# Shaping a minibinder against UbiE

We begin with a 69-residue minibinder, built around beta strands, that has no settled predicted position on its target. That target is UbiE from Pseudomonadota, a C-methyltransferase of ubiquinone and menaquinone biosynthesis. Every structure and every change in binding here is computed rather than measured.

Here is the target: MDKTTHFGFKTVNEDDKAGRVAEVFHSVAKKYDVMNDLMSGGLHRIWKHFTLSTAGVRPGMKVLDIAGGTGDLARGWKKRVGKTGEVWLTDINSSMLTVGRDRLLDEGMILPVAIADAEKLPFPDSHFDLVSVAFGLRNMTHKDQALKEMCRVLKPGGKLLVLEFSKVWTPLKPVYDLYSFKALPLMGKLVARDADSYQYLAESIRMHPDQDTLKDMMLEAGFGKVDYHNLSAGVVALHKGYKL

And here is the starting design: MKKKLKLITVEIETPDGERHDMELFDVEDIKIEEDEDGISVIIKNENFSLTYSAENVKSIEIIEEKEVD

The two are predicted to dock like this:
């Protein structure tokens, strides 16, 4: 029997989820910054800056940016690791990866780039000092498998950073739900002419594990210590997992 | 000098028998080295180097090759 998973609130076959996710991101690939601004109310740049500033990345480190999209984090990592460091930009979606690669090239940054599935990372064991995934984990079919792979490719002493939408402080939830399920799809229809893709994104946030559940999933994947920071009253959380 | 950059598909097998693959851009060199621990496959350019045990590499296929400079 086929395994099932979620596409937003719909139950679908796992093979169908990858295709449906690809359709969503293809539709908005060229307007990715606009979509991030709409989903975050413009705050995603601040959340990414916090991630970069608190990561402790040093010159010479090897960094893997998974589901790197348009290259925002990879840019920040490359500046911090310097010429002796290594930053990989990876994504399963070739359209997003092309935008990110081209953007970085325009800024004079040349990074190794690979189209890869985060659930089946094609990298050697213990290769990276740091792995990051920003606004990508919620879309993965087998989050537990992806976390295990992220742990596998990290060196002992390395860390995983997960920046992702999470559980909002309960008193704000009604307002946030109205924005996410009504305002955001409407703006997506008017700006990107694709309300369904924005509806999916709002729903995928609700199906994603909350802060403590994700912490437990990271511990089960092999991380020896996991902390997290709530950002914007829990709209986003930054989890830091350490491979001991 | 002119460089030849390759787009490749790499397929590896992890110890649990699962197949992992990628399309990897801008590869300059693919080398096979032997030492006392066995045979390694090294895939690299100026900006990265990946080293695999050869027993874990199931295939490497060159999709495109082009000169730059």
């Amino acid at each position: 029997m086929d395994k099932t998973t979620h596409f937003g609130f719909k139950t679908v076959n796992e093979d169908d989820k990858a295709g449906r996710v690809a359709e969503v991101f293809h539709s908005v690939a060229k307007k990715y910054d606009v979509m991030n601004d709409l989903m975050s109310g413009g705050l995603h740049r601040i959340w990414k800056h916090f991630t970069l500033s608190t990561a402790g990345v040093r010159p010479g480190m090897k960094v893997l940016d998974i589901a790197g999209g348009t290259g925002d984090l990879a840019r920040g990592w490359k500046k911090r690791v310097g010429k002796t460091g290594e930053v990989w930009l990876t994504d399963i979606n070739s359209s997003m990866l092309t935008v990110g690669r081209d953007r970085l090239l325009d800024e004079g940054m040349i990074l190794p780039v690979a189209i890869a599935d985060a659930e089946k990372l094609p990298f050697p064991d213990s290769h990276f000092d740091l792995v990051s995934v920003a606004f990508g984990l919620r879309n993965m079919t087998h989050k537990d498998q992806a976390l295990k792979e992220m742990c596998r490719v990290l060196k002992p002493g390395g860390k995983l950073l997960v920046l992702e939408f999470s559980k909002v402080w309960t008193p704000l939830k009604p307002v946030y739900d109205l924005y996410s399920f009504k305002a955001l799809p409407l703006m997506g229809k008017l700006v990107a002419r694709d309300a369904d893709s924005y509806q999916y994104l709002a729903e995928s946030i609700r199906m994603h594990p909350d802060q403590d559940t994700l912490k437990d999933m990271m511990l089960e994947a092999g991380f020896g210590k996991v902390d997290y920071h709530n950002l914007s009253a829990g709209v986003v959380a930054l989890h830091k997992g350490y491979k001991l | 000098m002119k460089k030849k950059l390759k787009l490749i598909t790499v397929e590896i097998e992890t110890p649990d028998g699962e197949r992992h693959d990628m399309e990897l851009f801008d590869v300059e060199d693919i080398k096979i080295e032997e030492d006392e621990d066995g045979i390694s496959v090294i895939i690299k350019n100026e900006n990265f180097s990946l080293t695999y045990s050869a027993e874990n590499v199931k295939s490497i296929e060159i999709i495109e090759e082009k000169e730059v400079d």

Each trial adds mutations to the best design so far, which I call the current lead, and is judged against it.

## The binder's strands and loop

Our first trial is I12W in strand 1 with E18W in strand 2. In this binder, the pair is predicted to reduce binding. Two bulky aromatic rings replace a branched hydrocarbon and an acid. Neither version has a reliable placement on the target, so contacts cannot explain the loss.

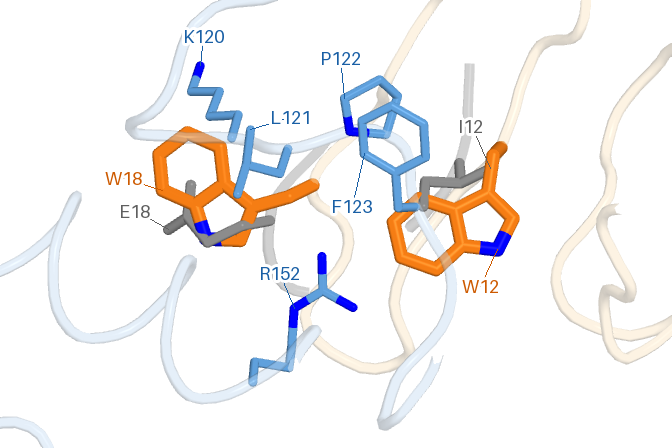
I12W and E18W with target K120, L121, P122, F123 and R152, showing old side chains in gray, new ones in orange and target residues in blue. Dashes in these pictures mark polar contacts in a single prediction; a bond that most other predictions lack is treated as absent in the text.

Next come F48S and L50R, both in strand 4. Compared with the current lead, this variant shows a loss of predicted affinity. Two hydrophobic side chains become polar, one of them charged, which may remove surface useful for packing. With the binder still unplaced, that is only a guess.

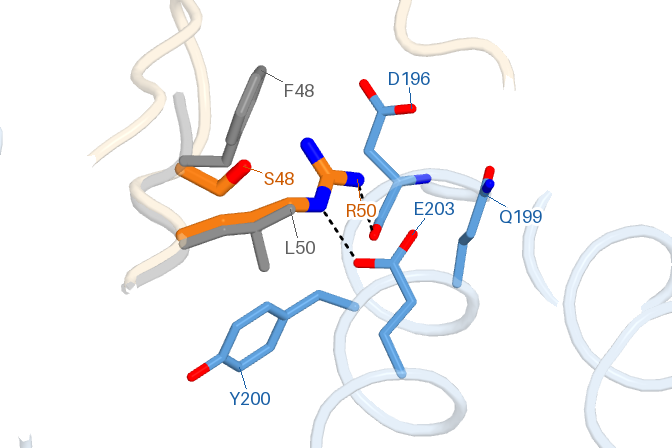
F48S and L50R in an overlay of the two binders, with target D196, Q199, Y200 and E203.

Now take E23D and F25V in strand 2. There is reason to expect that they make binding weaker. Both shrink a side chain, one keeping its charge and the other its hydrophobic character. Again, no dependable interface emerges to tell us why.

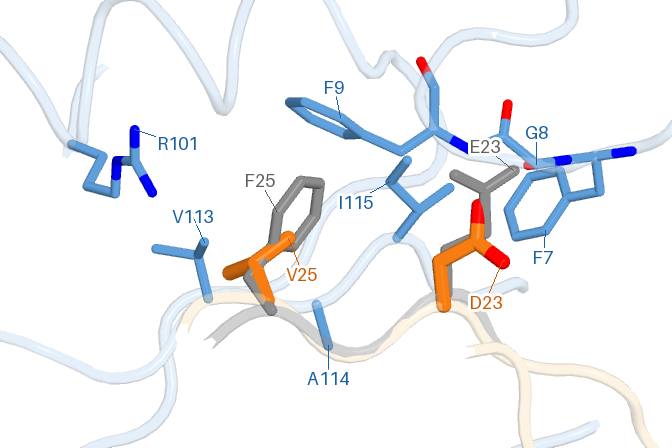
E23D and F25V with target residues including R101, V113, A114 and I115.

Then we have E23I in strand 2 and N47E in a loop. My read of the prediction: probably a large gain in affinity. The binder now takes a definite position. Its I23 packs against target I115, and their backbones share a hydrogen bond, as paired strands do. Binder E47 forms a salt bridge with target K78 and rests against target I110.

Isoleucine favors strands and suits a hydrophobic neighbor, so it plausibly supports the pairing, though I cannot divide the credit. Both mutations carry forward.

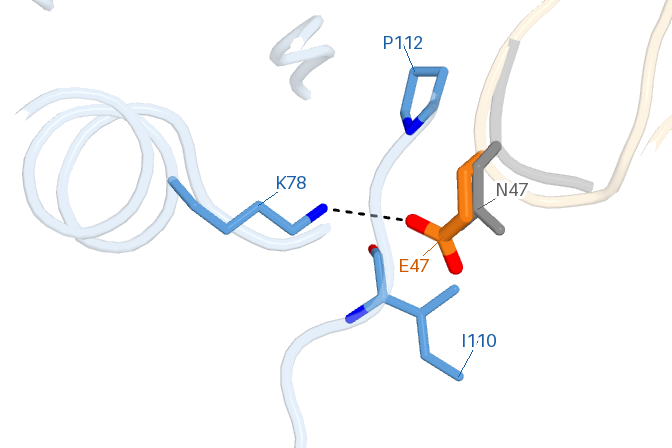
N47E with target K78, I110 and P112.

## Along strand 2

On this new lead we try H20N in strand 2 and K66R in strand 5. Together they sharply reduce predicted binding. Binder H20 had been lying against target K120, L121 and P122, with hydrogen bonds to the target's L121 backbone and E149, while binder K66 had no lasting contact. Now the whole placement becomes uncertain. It is tempting to blame position 20, but a paired change cannot establish that.

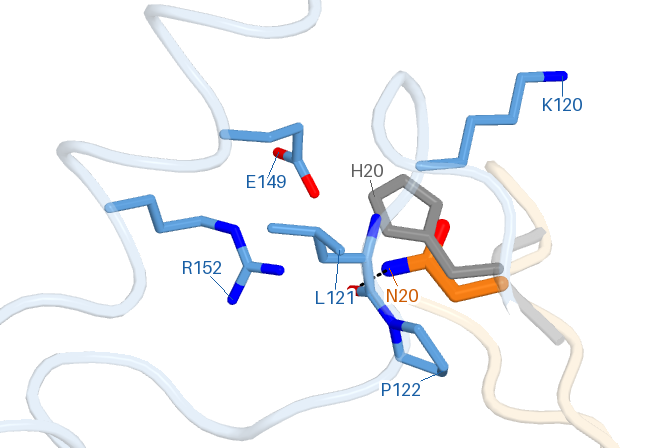
H20N with target K120, L121, P122, E149 and R152.

The next trial pairs T14L in strand 1 with D21K in strand 2. Against the current lead, it shows a large gain in predicted affinity. Binder T14 had no steady partner, whereas L14 grazes target L121, F123 and R152. Binder K21 keeps the aspartate's faint contacts with target I115, A116, K120 and P122.

The clearer changes are nearby: binder E18 gains a salt bridge to target K120, and binder H20 a hydrogen bond to that residue's backbone, although binder D16 comes close to the like-charged target E149. Perhaps the strands seat better overall. We keep both mutations.

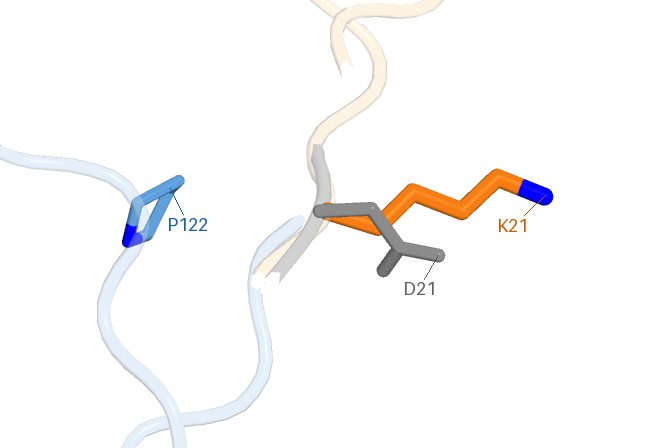
D21K with target P122.

What about H20M with F48A? We can expect these to make binding much weaker. Methionine cannot reproduce the side-chain hydrogen bonds of binder H20, and alanine removes the strand 4 ring that lay against target E86, W88 and P112. The binder no longer has a clear placement, and either loss could be responsible.

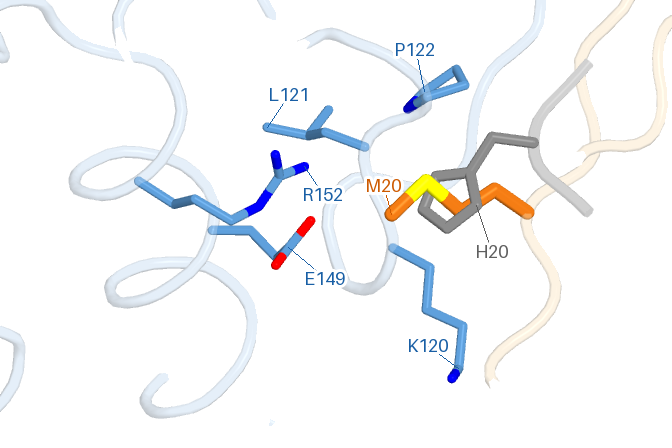
H20M with target K120, L121, P122, E149 and R152.

Now consider E18D and D26H, at opposite ends of strand 2. The prediction, as I read it, is probably a large loss in affinity. In the lead, binder E18 forms a salt bridge with target K120, and binder D26 with target R101. The variant has no trustworthy position. Shortening one acid and removing the other may loosen both ends of the strand at once.

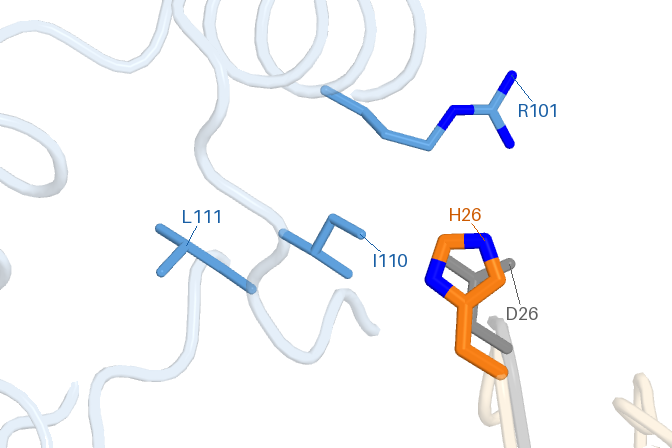
D26H with target R101, I110 and L111.

Within the same strand we try I23V and F25V. In this binder, they greatly reduce modelled binding. Binder I23 and F25 had made backbone hydrogen bonds to target I115 and V113, with the phenyl-bearing F25 packed against target R101, V113 and I115. Valine suits a strand and keeps the backbone groups, yet the defined placement disappears. I infer that the pairing also needs side-chain bulk.

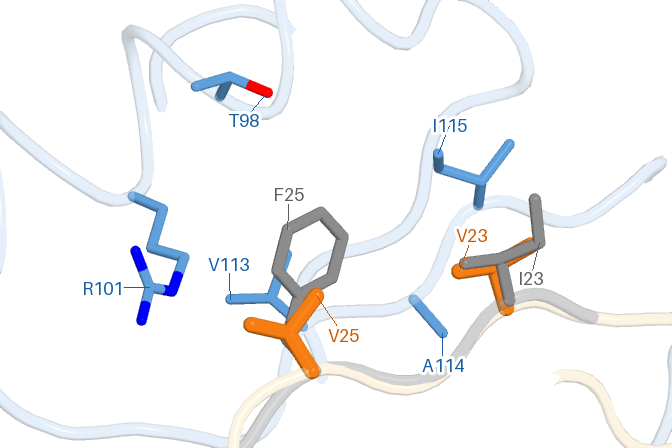
I23V and F25V in an overlay, with target T98, R101, V113, A114 and I115.

Next, M22G in strand 2 comes with K66R. Relative to the current lead, this binder shows a gain in computed affinity. Binder M22 had packed against target A114 and P122; glycine only brushes target I115 and P122. Binder position 66 still has no steady contact.

Elsewhere, binder L14, H20 and Y52 gain packing against target R152, E149 and F123, respectively. Binder D16 no longer crowds target E149, though the salt bridge and backbone hydrogen bond to target K120 go too. Removing the methionine may let the binder settle differently. Both mutations join the lead.

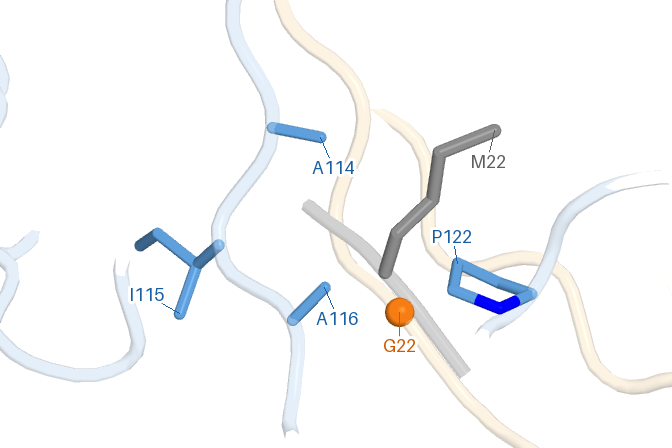
M22G with target A114, I115, A116 and P122.

## Strand 4 and the region around target P122

We turn to K21L in strand 2 and F48Y in strand 4. There is reason to expect weaker binding from this pair. Binder position 21 still only skims target K120 and P122, and tyrosine meets the same target E86, W88 and P112 as phenylalanine did. Binder L24 even gains packing against target A114. The added hydroxyl might be awkward to bury, but the contacts do not explain the loss.

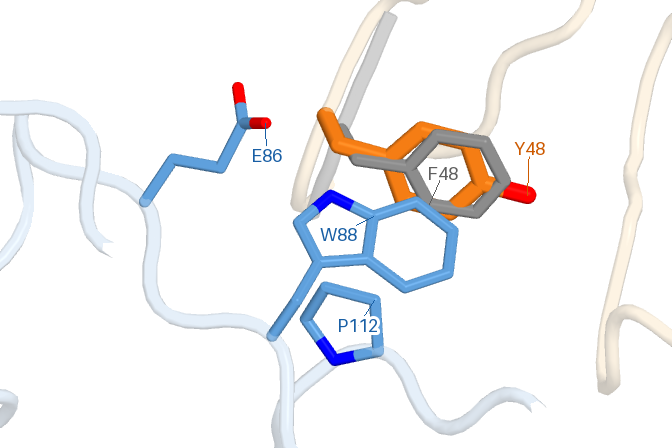
F48Y with target E86, W88 and P112.

H20N now returns, with T51P in strand 4. My read: probably no real difference in predicted affinity. Binder N20 keeps the hydrogen bonds to the target's L121 backbone and E149, so an amide can apparently stand in for histidine here, despite the earlier result with K66R. Binder position 51 trades a glancing contact with target P124 for packing against target H127. Binder Y52 picks up packing with target P122, while binder E47 loses it with target I110. The lead stays as it is.

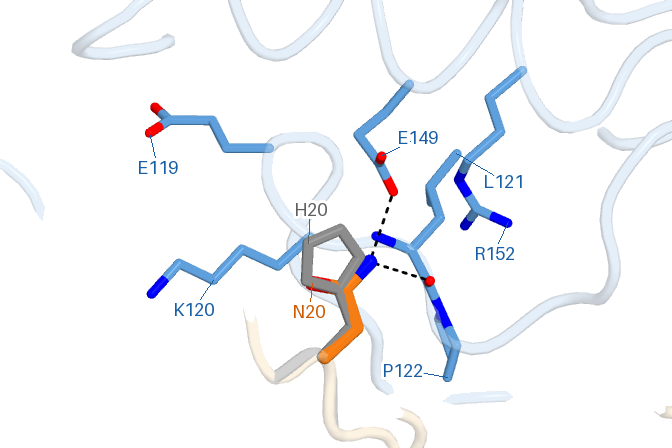
H20N with target E119, K120, L121, P122, E149 and R152.

Suppose H20N comes with K21I instead. In this binder, the pair leaves predicted binding about the same. Asparagine again preserves both hydrogen bonds while giving up packing against target E149. Isoleucine, like lysine before it, hardly reaches target K120 and P122, which suggests that a positive charge at binder position 21 is dispensable. Neither mutation is kept.

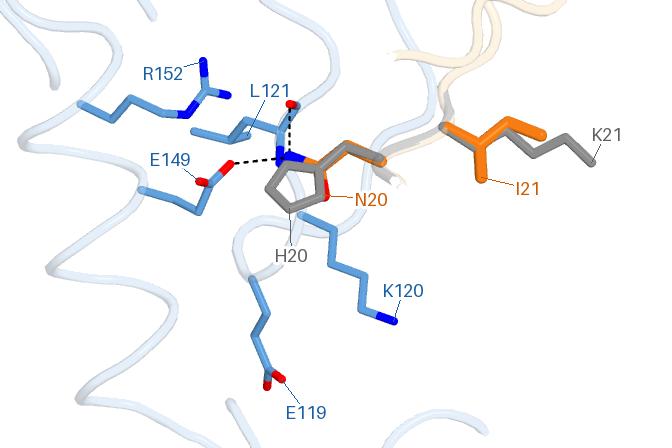
H20N and K21I with target E119, K120, L121, E149 and R152.

## Around target W88 and the interface edges

Here are L24A in strand 2 and L50Y in strand 4. Compared with the current lead, the variant shows a large loss of predicted affinity. Both binder leucines had leaned on target W88, with L50 also meeting target F123, P124 and H127. Now no reliable placement remains. Alanine may leave a gap, tyrosine may overfill its space, or both.

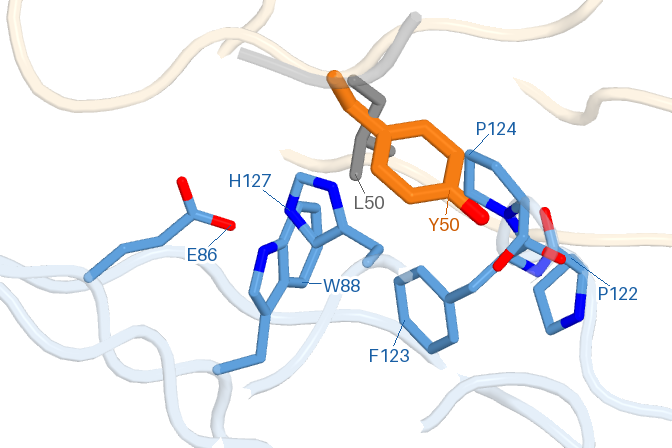
L50Y in an overlay, with target residues including W88, F123, P124 and H127.

In strand 1 we try L7D and L14Y. The expectation is that they weaken binding. Binder Y14 keeps leucine's packing against target R152 and adds hydrogen bonds to target D125 and R152. Binder E18 regains its salt bridge to target K120, and binder F25 reaches target A114, so the contacts do not account for the loss. Binder position 7 has no steady target contact either way, but aspartate is a poor strand former and might unsettle the binder's own fold.

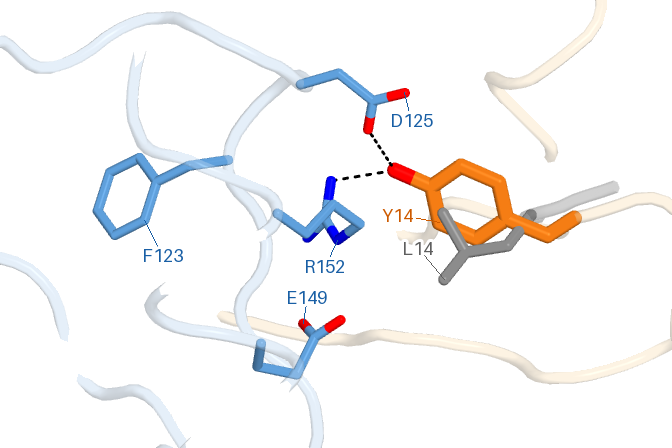
L14Y with target F123, D125, E149 and R152.

Now for L50I in strand 4 and I63T in strand 5. I read this prediction as probably a loss in affinity. Binder I50 meets the same target W88, F123, P124 and H127, and binder L24 adds target A114. Binder position 63 stays away from the interface. The contacts give no clear cause: isoleucine's branching may fit less well, or threonine may weaken the binder's internal packing.

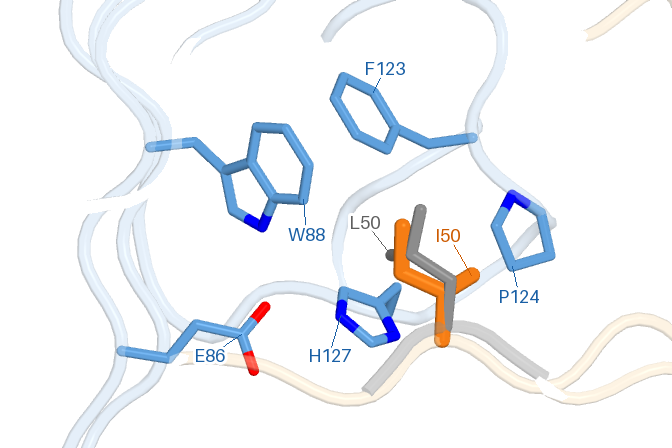
L50I with target E86, W88, F123, P124 and H127.

Another trial combines E47K in the loop with L50R. In this binder, they are predicted to reduce binding severely. The first puts a positive charge where glutamate had paired with target K78. The second puts one where leucine had nestled among target W88, F123, P124 and H127. The binder loses its defined position, plausibly through repulsion, the cost of burying a charge, or both.

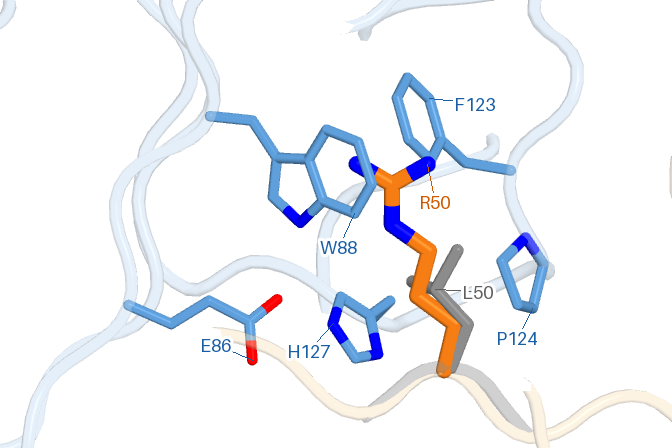
L50R in an overlay, with target E86, W88, F123, P124 and H127.

Then take K21V with E47L. Beside the current lead, this binder shows essentially no change in predicted affinity. Binder V21 remains at the fringe of target K120 and P122. Binder L47 gives up the salt bridge to target K78 but extends its packing from target I110 to L111 and P112, and binder L24 gains target A114. Hydrophobic contact may make up for the lost charge pair. The lead is unchanged.

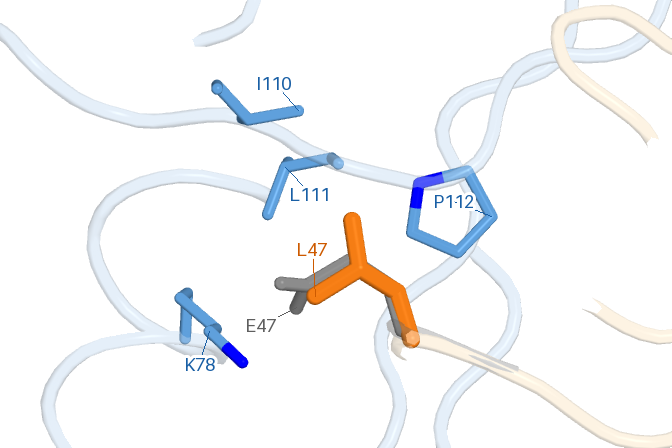
E47L with target K78, I110, L111 and P112.

## The whole interface

The best design carries T14L, D21K, M22G, E23I, N47E and K66R. It has a well-defined modelled interface and is predicted to bind far better than the start.

Its sequence is: MKKKLKLITVEIELPDGERHKGILFDVEDIKIEEDEDGISVIIKNEEFSLTYSAENVKSIEIIEEREVD

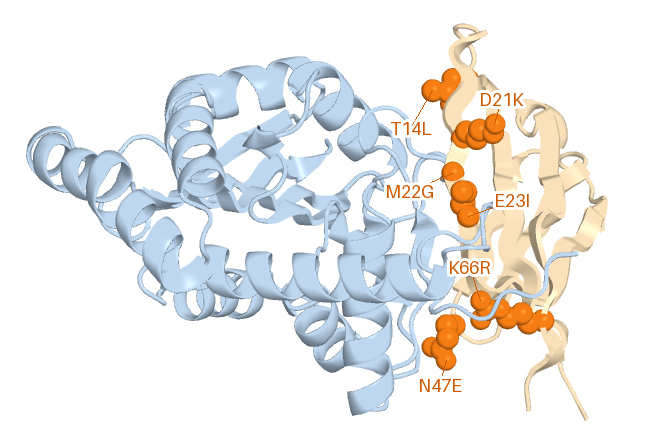
The final complex, with the target in pale blue, the binder in pale orange and side chains that differ from the start as orange spheres.

So what does UbiE want? The predictions favor a binder strand that pairs backbone to backbone with target V113 and I115, backed by substantial hydrophobic side chains such as binder I23 and F25. Alongside it, they favor a nonpolar patch: binder L24, F48 and L50 around target W88, with binder I12 and Y52 covering the target loop from P122 to P124. Binder L14 rests against target R152, and glycine at binder position 22 may help the surfaces settle.

Around that core, the favored design places an acid at binder position 26 opposite target R101, and a hydrogen-bonding side chain at position 20 facing target L121 and E149. Histidine serves there, as does asparagine in some backgrounds. Binder position 47 can take glutamate for target K78 or leucine for the hydrophobic surface next to it, and binder position 21 accepts lysine, isoleucine or valine.

The predictions disfavor variants that trim the hydrophobic core, replace binder L50, or put positive charge at binder positions 47 and 50. They also suggest caution with polar replacements for hydrophobic strand residues away from the interface. Because the mutations come in pairs, each of these preferences is an inference, and extra contacts alone do not ensure better predicted binding.